The starting design is a nanobody (VHH) modelled against a mostly helical face of a DUF4142 domain-containing protein from Pedobacter, with CDR1 and CDR2 making most of the contact.

Target: MVYQIMHLFQRHPITLLLLGMLLSACHKEDPTGYDMPVSTFAEVVVRKNVYQIALAQEMELLQHDDNLFTLAAKRKRQSEEFIREISNATSTPENVNNLTLHEEDKSRIMELRTLPGADYREGLITLLMDADQELIALHVKASSSTGVADESIRNWAAGKLPLLKENLNEVQQIK

Starting nanobody: QVQLQESGGGLVQAGGSLRLSCAASGNISRFDSMGWYRQAPGKEREFVAAILIFDLTAYADSVKGRFTISRDNAKNTVYLQMNSLKPEDTAVYYCASGSLEYWGQGTQVTVSS

Modelled complex:
């Protein structure tokens, strides 16, 4: 009798489906759980990718460094695509009409340029790794249950993570 | 496809000035960097100056303070103002994209002593 009753509960997954549906409904019914506005996410993605382009142009200046120089074109193309895709997905043409290199990002590059030879190269690799880690953290947060409320933007953010993690791994192997 | 055309080279006495121009045609992104390179006879090509996105510029130590790179986006043209020229600045000067995928034909600069 106990096994038949317990077996009926196990054979009737309606309770598990209802619990799963309730958890999904609670998630969908709590828009205040998302704390990253779509416009804020788009602006930060654009800013971070403008910085990636600026770093890629520093890599281009090291034309005798086969590892960094050949990586630069790939990084520049990827960042241009990120900017294009997020601007299209969020219908925010103002984010690409007034592109600027933020003063904090510019200051990091100017400080980098005070370094001689090998120290400049090591500093550039460090900035690349930091920038890659910041993008990964941004996309992890945006795609999380406390990230962006818009599901298509969460999916876009998550879908980019394999590429961003590959980018970080590539830079880490240069060192 | 991008095509680059240099002009403004010539013969000048030491201490003089020249302004090189690089006119670009075709599909140039505003994110493209542009630069000047030079090659003297028997030497490897060397970097001279670059103009990057958003007012960033870079110069070789040998020209810093004497050369100024600028861009006129309306004309799709990059300039190299060369002041206080020295005989060691004698070279063929090339305009190129930062990826080095596109190059101009070069313009001769000769600085006599």
């Amino acid at each position: 009798m106990v096994y038949q009753i317990m077996h009926l509960f196990q054979r009737h997954p309606i309770t598990l489906l209802l619990l799963g549906m309730l958890l999904s409904a609670c998630h969908k019914e709590d828009p205040t759980g998302y704390d990253m506005p779509v416009s804020t996410f788009a602006e930060v993605v654009v800013r971070k990718n403008v910085y990636q382009i600026a770093l890629a142009q520093e890599m281009e200046l090291l034309q005798h460094d086969d590892n960094l120089f050949t990586l630069a074109a790939k990084r520049k193309r990827q960042s241009e695509e990120f900017i294009r895709e997020i601007s299209n997905a969020t219908s925010t043409p103002e984010n690409v009409n007034n592109l600027t290199l933020h003063e904090e990002d510019k200051s990091r590059i100017m400080e980098l340029r005070t370094l001689p030879g090998a120290d400049y190269r090591e500093g550039l690799i460090t900035l690349l790794m930091d920038a890659d880690q910041e993008l990964i953290a941004l996309h992890v947060k945006a795609s999380s249950s406390t990230g962006v409320a818009d599901e298509s933007i969460r999916n876009w953010a998550a879908g980019k993570l394999p590429l961003l993690k590959e980018n970080l791994n590539e830079v880490q192997q240069i060192k | 496809q991008v095509q680059l055309q240099e002009s403004g080279g010539g013969l000048v006495q030491a201490g003089g000035s020249l302004r090189l121009s690089c006119a670009a045609s075709g599909n140039i992104s505003r994110f493209d960097s542009m630069g000047w390179y030079r090659q003297a006879p028997g030497k490897e090509r060397e970097f001279v100056a670059a103009i990057l996105i958003f007012d960033l510029t870079a110069y070789a130590d040998s020209v810093k303070g004497r050369f100024t790179i600028s861009r006129d986006n309306a004309k799709n043209t990059v300039y190299l103002q060369m002041n206080s020229l020295k005989p060691e600045d004698t070279a063929v000067y090339y305009c190129a994209s930062g990826s080095l995928e596109y190059w101009g034909q070069g313009t001769q600069v000769t600085v006599s002593s």

Numbering runs sequentially along each chain, not by an antibody scheme. The binder's R30, F31 and F54 cover a hydrophobic patch formed by target V50, I53, V96, L99 and L101. Binder S33, L52 and I53 gather around target Q57, while binder Y37 and L100 reach target Q63.

All structures and binding effects here are computed, not measured. Each candidate makes one or more swaps in the parent, the best design so far.

## Candidate 1: L52P, F54L, A58V

In CDR2, L52 rests against target Q57, F54 against target V50, L99, T100 and L101, and A58 against target L61. Swapping all three is predicted to be deleterious, so the parent stays. Leucine 54 gains target A54 but loses L99 and T100, and binder I53 loses its backbone hydrogen bond to target Q57. Proline may distort the loop, though no swap is isolated.

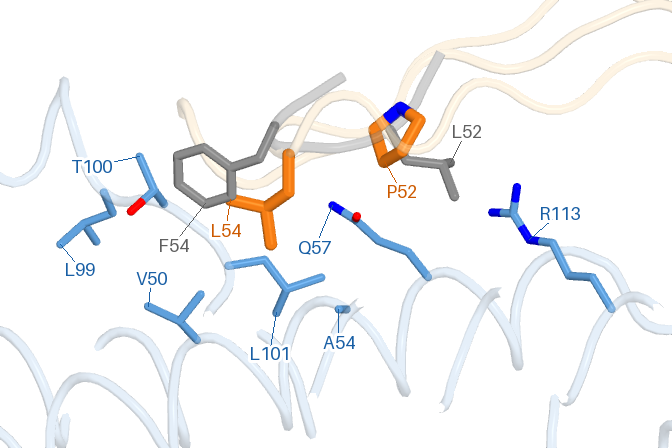
F54L and L52P near target V50, Q57 and L101, with old side chains gray, new ones orange and target residues blue. In every panel, a dashed line is a polar contact in that particular model; the text counts only contacts that most of the models share.

## Candidate 2: A58Y

The binder's small A58, touching target L61, becomes tyrosine. Predicted affinity is much lower. The model cannot place this nanobody reliably, which suggests there is too little room for a ring.

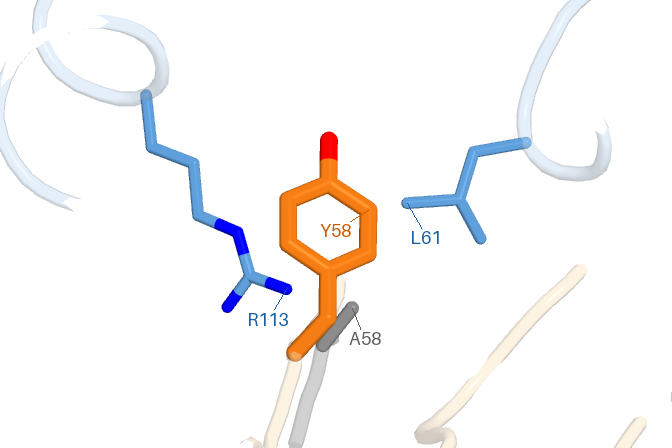
A58Y beside target L61 and R113.

## Candidate 3: D32T, F54L, A58L

Binder D32 grazes target K76, F54 lies on the hydrophobic patch, and A58 meets target L61. The modelled interface deteriorates sharply. No dependable binding mode emerges, so contacts cannot show which swap is responsible.

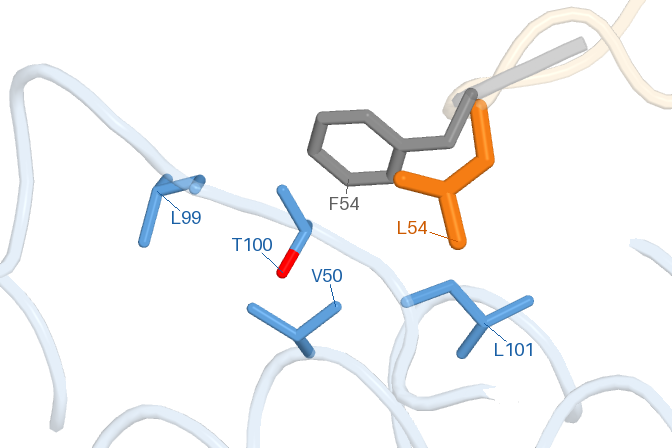
F54L laid onto the parent's pose, near target V50, L99 and L101.

## Candidate 4: F31Y, I53S, T57W

Binder F31 touches target I53, E80 and L99. Binder I53 leans on target Q57 and hydrogen-bonds to it through the backbone, while the backbone of binder T57 bonds to target R113.

The combination is predicted to be beneficial and becomes the parent. Serine 53 keeps the backbone bond and adds a side-chain bond to target Q57. Tyrosine 31 leaves target L99 and gains a backbone bond to target K76, and tryptophan 57 preserves the bond to target R113. A hydroxyl plausibly suits the glutamine's amide better than isoleucine does, but the swaps share the credit.

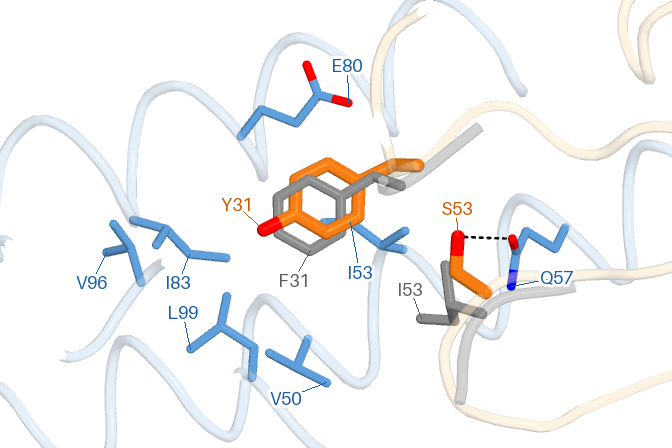
F31Y and I53S near target I53, Q57 and E80.

## Candidate 5: Y31Q, L52F, S99R

Binder Y31 contacts target I53, K76 and E80, L52 adjoins target Q57, and S99 only brushes target E60 and F69. These swaps are predicted to be strongly deleterious. The complex is too uncertain to read, although losing the ring at 31 and crowding position 52 are both possible causes.

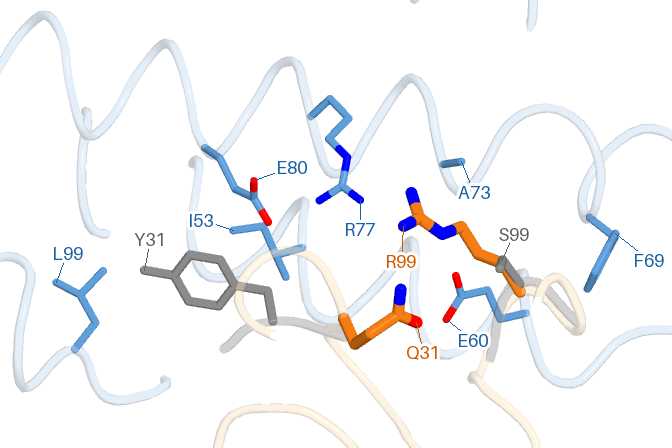
S99R and Y31Q laid onto the parent's pose, near target I53, E60, F69 and E80.

## Candidate 6: R30W, Y31F, L100G

In the parent, R30 hydrogen-bonds to target N97 and the backbone of V96. Binder Y31 lies against target I53 and E80, and L100 against target H64 and F69.

Predicted affinity is higher, and all three swaps carry forward. Tryptophan 30 spreads over target I53, E80, I83, V96 and L99, while phenylalanine 31 touches target I53, K76, R77 and E80. Glycine 100 makes no lasting contact, but binder Y37 now hydrogen-bonds to target H64. Covering nonpolar surface with the broad indole is a likely contributor, though it is not tested alone.

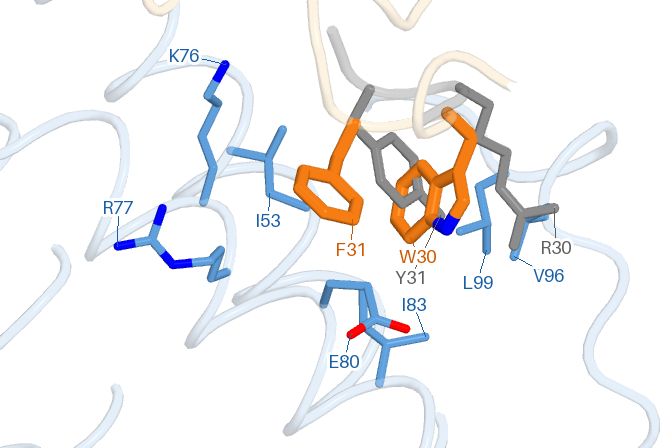
Y31F and R30W among target I53, E80, I83, V96 and L99.

## Candidate 7: F31A, A50F, A58T

The binder's F31 ring spans target I53, K76, R77 and E80. Target L61 is touched by binder A58 and, faintly, A50. The modelled interface deteriorates. Alanine 31 gains backbone bonds to target Q57 and K76 but covers less surface, and both other new residues contact target L61. Binder Y37 trades target H64 for Q63. Lost ring contact or added bulk at 58 may outweigh the gains.

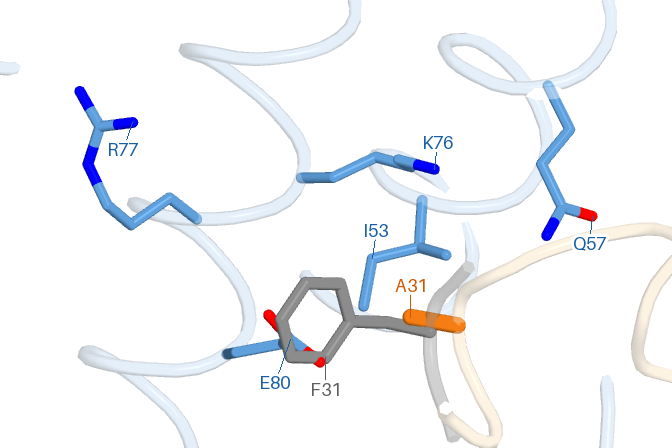
F31A near target I53, Q57, K76 and E80.

## Candidate 8: F31Y, G98D, S99R

Binder F31 sits by target I53, K76, R77 and E80. In CDR3, G98 skims target E60 and F69, and the S99 backbone bonds to that glutamate. Predicted affinity is lower. Tyrosine 31 loses target R77, and arginine 99 exchanges the backbone bond for contact with target F69 and A73. Aspartate 98 forms a salt bridge with target K76 but also presses against target E60, where repulsion may cancel the benefit.

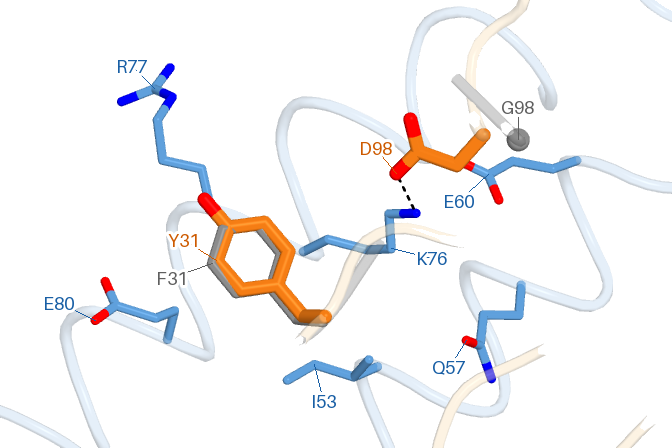
F31Y and G98D near target E60, K76 and E80.

## Candidate 9: D32Q

Binder D32 forms a salt bridge with target K76 while lying near the like charge of target E60. A neutral glutamine here is predicted to be highly deleterious. It hardly reaches the lysine, so the salt bridge appears to be worth more than relief from the nearby repulsion.

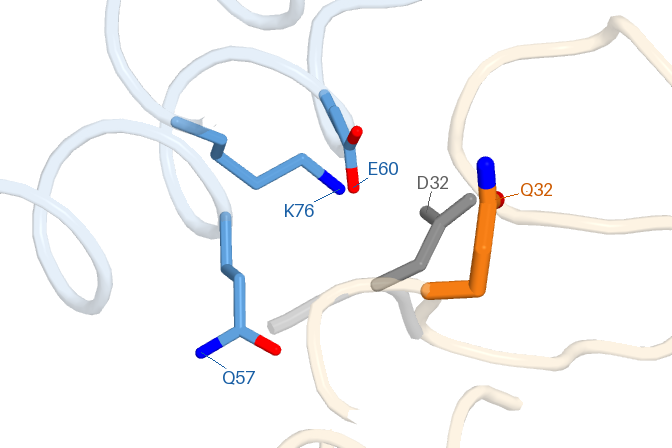
D32Q with target Q57, E60 and K76.

## Candidate 10: L52F, F54Y, S99G

Binder L52 touches target Q57, F54 covers the patch around target V50 and L99, and the S99 backbone bonds to target E60. The modelled interface deteriorates greatly. Phenylalanine 52 reaches target L61, tyrosine 54 loses target A54, and glycine 99 gives up the backbone bond. Binder E101 gains a salt bridge with target R77, but the enlarged CDR2 residues may fit poorly.

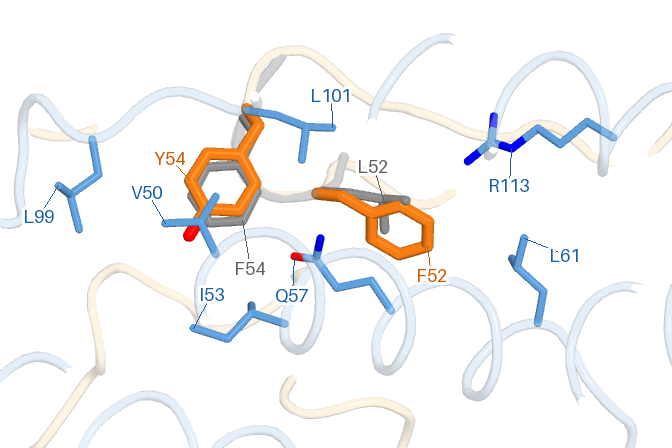
F54Y and L52F near target V50, Q57, L61 and L99.

## Candidate 11: G98H

Histidine replaces binder G98, which has only glancing contact with target E60 and F69. Predicted affinity is far lower. The new ring lies against target E60, while hydrogen bonds disappear between binder S33 and that glutamate and between binder Y37 and target H64. A side chain here probably unsettles its neighbours.

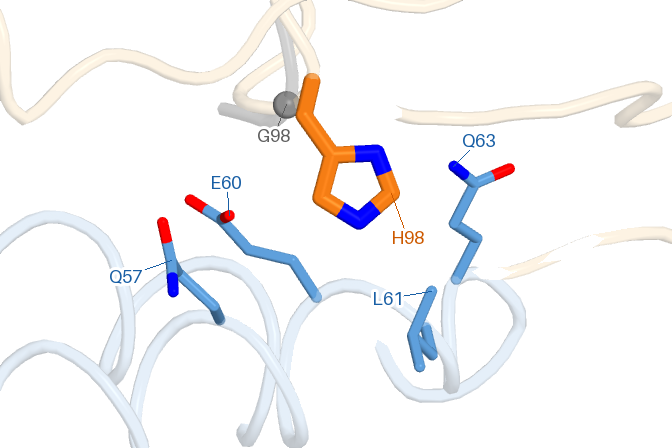
G98H beside target Q57, E60 and Q63.

## Candidate 12: F31Y

Binder F31, in contact with target I53, K76, R77 and E80, gains a hydroxyl. The modelled interface improves, making this the parent. Tyrosine lets go of target R77 and forms a backbone bond to target Q57, although binder S33 and Y37 lose their hydrogen bonds to the target. The loop may sit better, but the contacts show no direct role for the hydroxyl. Since candidate 8 includes this swap on the same parent, its decline points to the CDR3 swaps.

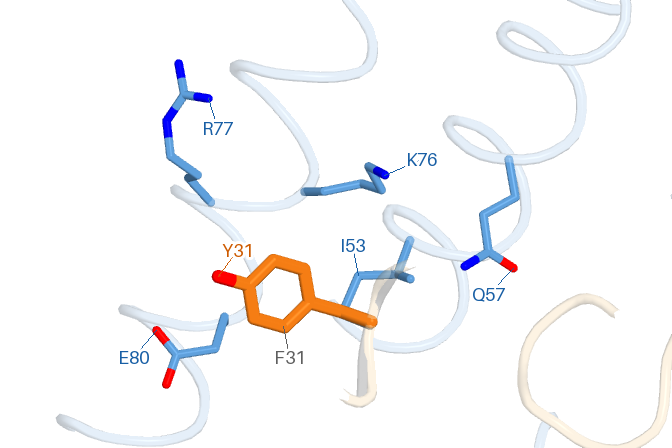
F31Y among target I53, Q57, K76, R77 and E80.

## Candidate 13: W30Y, S33N, F54Y

Binder W30 covers target I53, E80, V96 and L99, S33 grazes target Q57 and E60, and F54 occupies the hydrophobic patch. Together, the swaps are predicted to be severely deleterious. Tyrosine 30 touches only target N97, and binder D32 loses its salt bridge. Those losses probably outweigh the new bond from asparagine 33 to target E60. Tyrosine 54 again loses target A54.

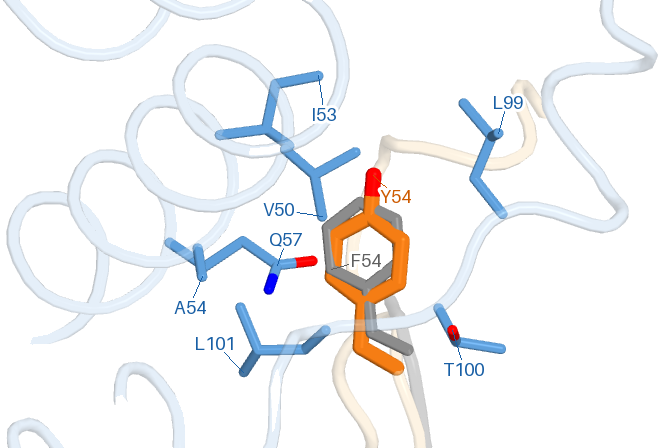
F54Y near target V50, I53, A54 and L99.

## Candidate 14: Y31M, W57T, A58V

Binder Y31 rests on target I53, K76 and E80, the W57 backbone bonds to target R113, and A58 touches target L61. Predicted affinity falls steeply. The new residues keep the same partners, so the contacts do not explain the drop.

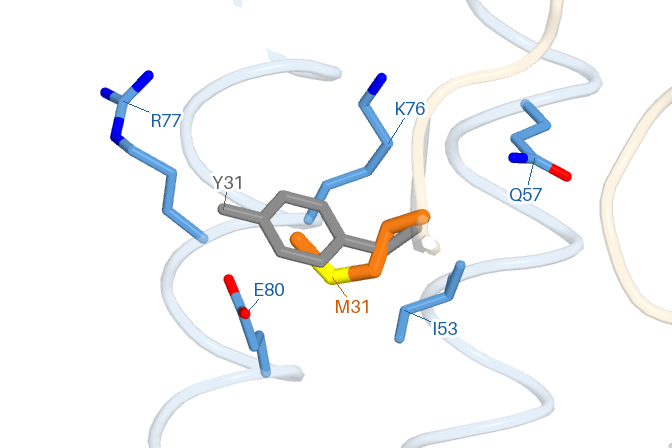
Y31M with target I53, Q57, K76 and E80.

## Candidate 15: S33Y

Binder S33, just within reach of target Q57 and E60, becomes tyrosine. The modelled interface deteriorates markedly. The ring meets target E60, and binder S99 gains hydrogen bonds to target E60 and K76, but binder Y31 loses its backbone bond to target Q57. The extra bulk may shift CDR1.

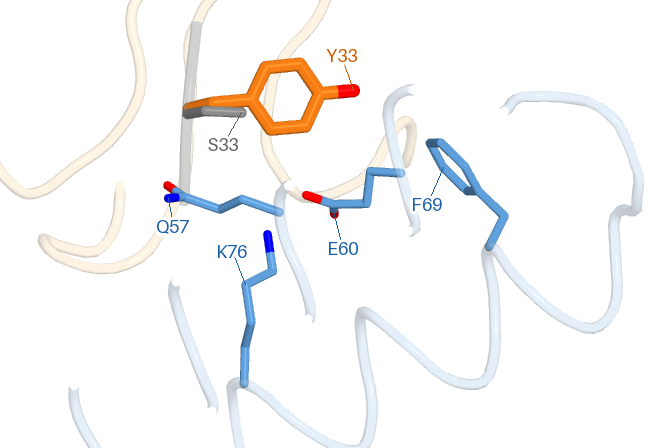
S33Y near target Q57, E60, F69 and K76.

## Candidate 16: L52W

Tryptophan takes the place of binder L52, which lies against target Q57. The result is a much lower predicted affinity. The indole extends to target L61, but binder Y31 and the side chain of binder S53 lose their hydrogen bonds to target Q57. Added nonpolar contact seems a poor trade for that polar network.

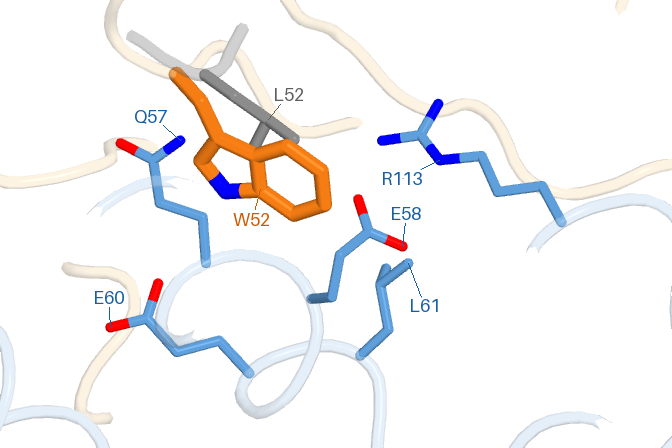
L52W beside target Q57, L61 and R113.

## Candidate 17: L52Q, S53N, F54M

Binder L52 and S53 both engage target Q57, while F54 touches target V50, I53, A54, L99 and L101. This set is predicted to be strongly deleterious. Glutamine 52 gains a hydrogen bond to target R113, but asparagine 53 no longer bonds to target Q57, and methionine 54 retains only target V50 and I53. CDR2 appears to lose both polar and hydrophobic support.

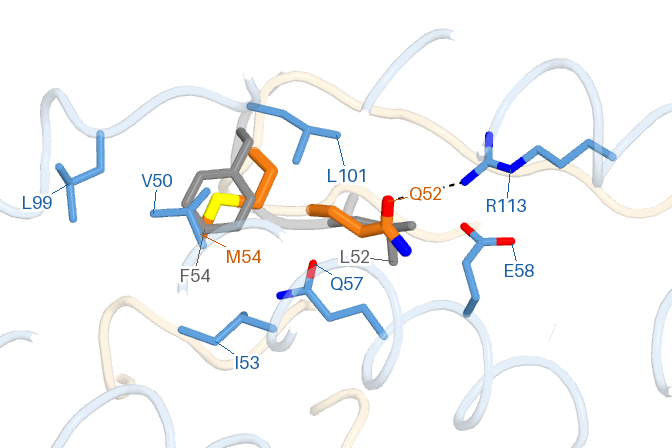
F54M and L52Q near target V50, I53, Q57 and R113.

## The final design

Candidate 12 is the best design overall. It carries R30W, F31Y, I53S, T57W and L100G, its interface is modelled with confidence, and its predicted affinity is far higher than the starting nanobody's.

Final nanobody: QVQLQESGGGLVQAGGSLRLSCAASGNISWYDSMGWYRQAPGKEREFVAAILSFDLWAYADSVKGRFTISRDNAKNTVYLQMNSLKPEDTAVYYCASGSGEYWGQGTQVTVSS

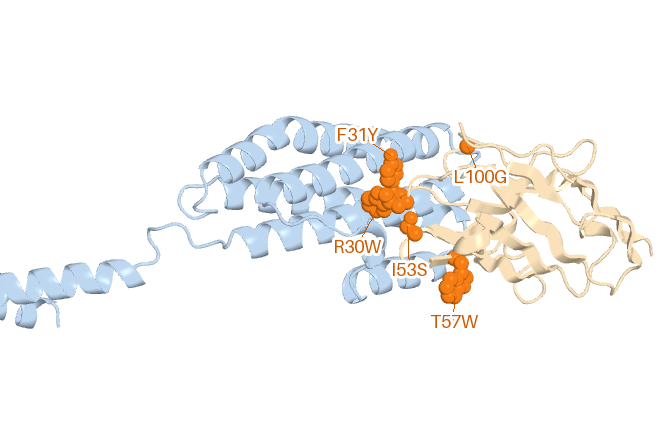
The whole final complex, with the target pale blue, the binder pale orange and side chains that differ from the start as orange spheres.

## What this target wants

The predictions favor aromatic residues over the target's hydrophobic patch: tryptophan at binder position 30 against target I53, V96 and L99, and phenylalanine at 54 against target V50, A54 and L101. Every candidate that replaces either fares worse, though always with other swaps present. At binder position 31, tyrosine beats phenylalanine in a direct comparison.

They also favor precise polar contacts beside the patch. Target Q57 hydrogen-bonds with a small serine at binder position 53 and with the backbone at 31, with leucine 52 alongside. Aspartate at binder position 32 supplies the charge for target K76. Binder position 57 holds target R113 through its backbone, and the separate value of tryptophan there is unresolved, as is that of glycine 100.

The predictions argue against neutralizing binder D32, putting rings at the small binder positions 33, 58 and 98, or enlarging binder L52. Around target Q57 and E60, a larger side chain can add contact yet lower predicted affinity, apparently by disturbing the hydrogen bonds already in place.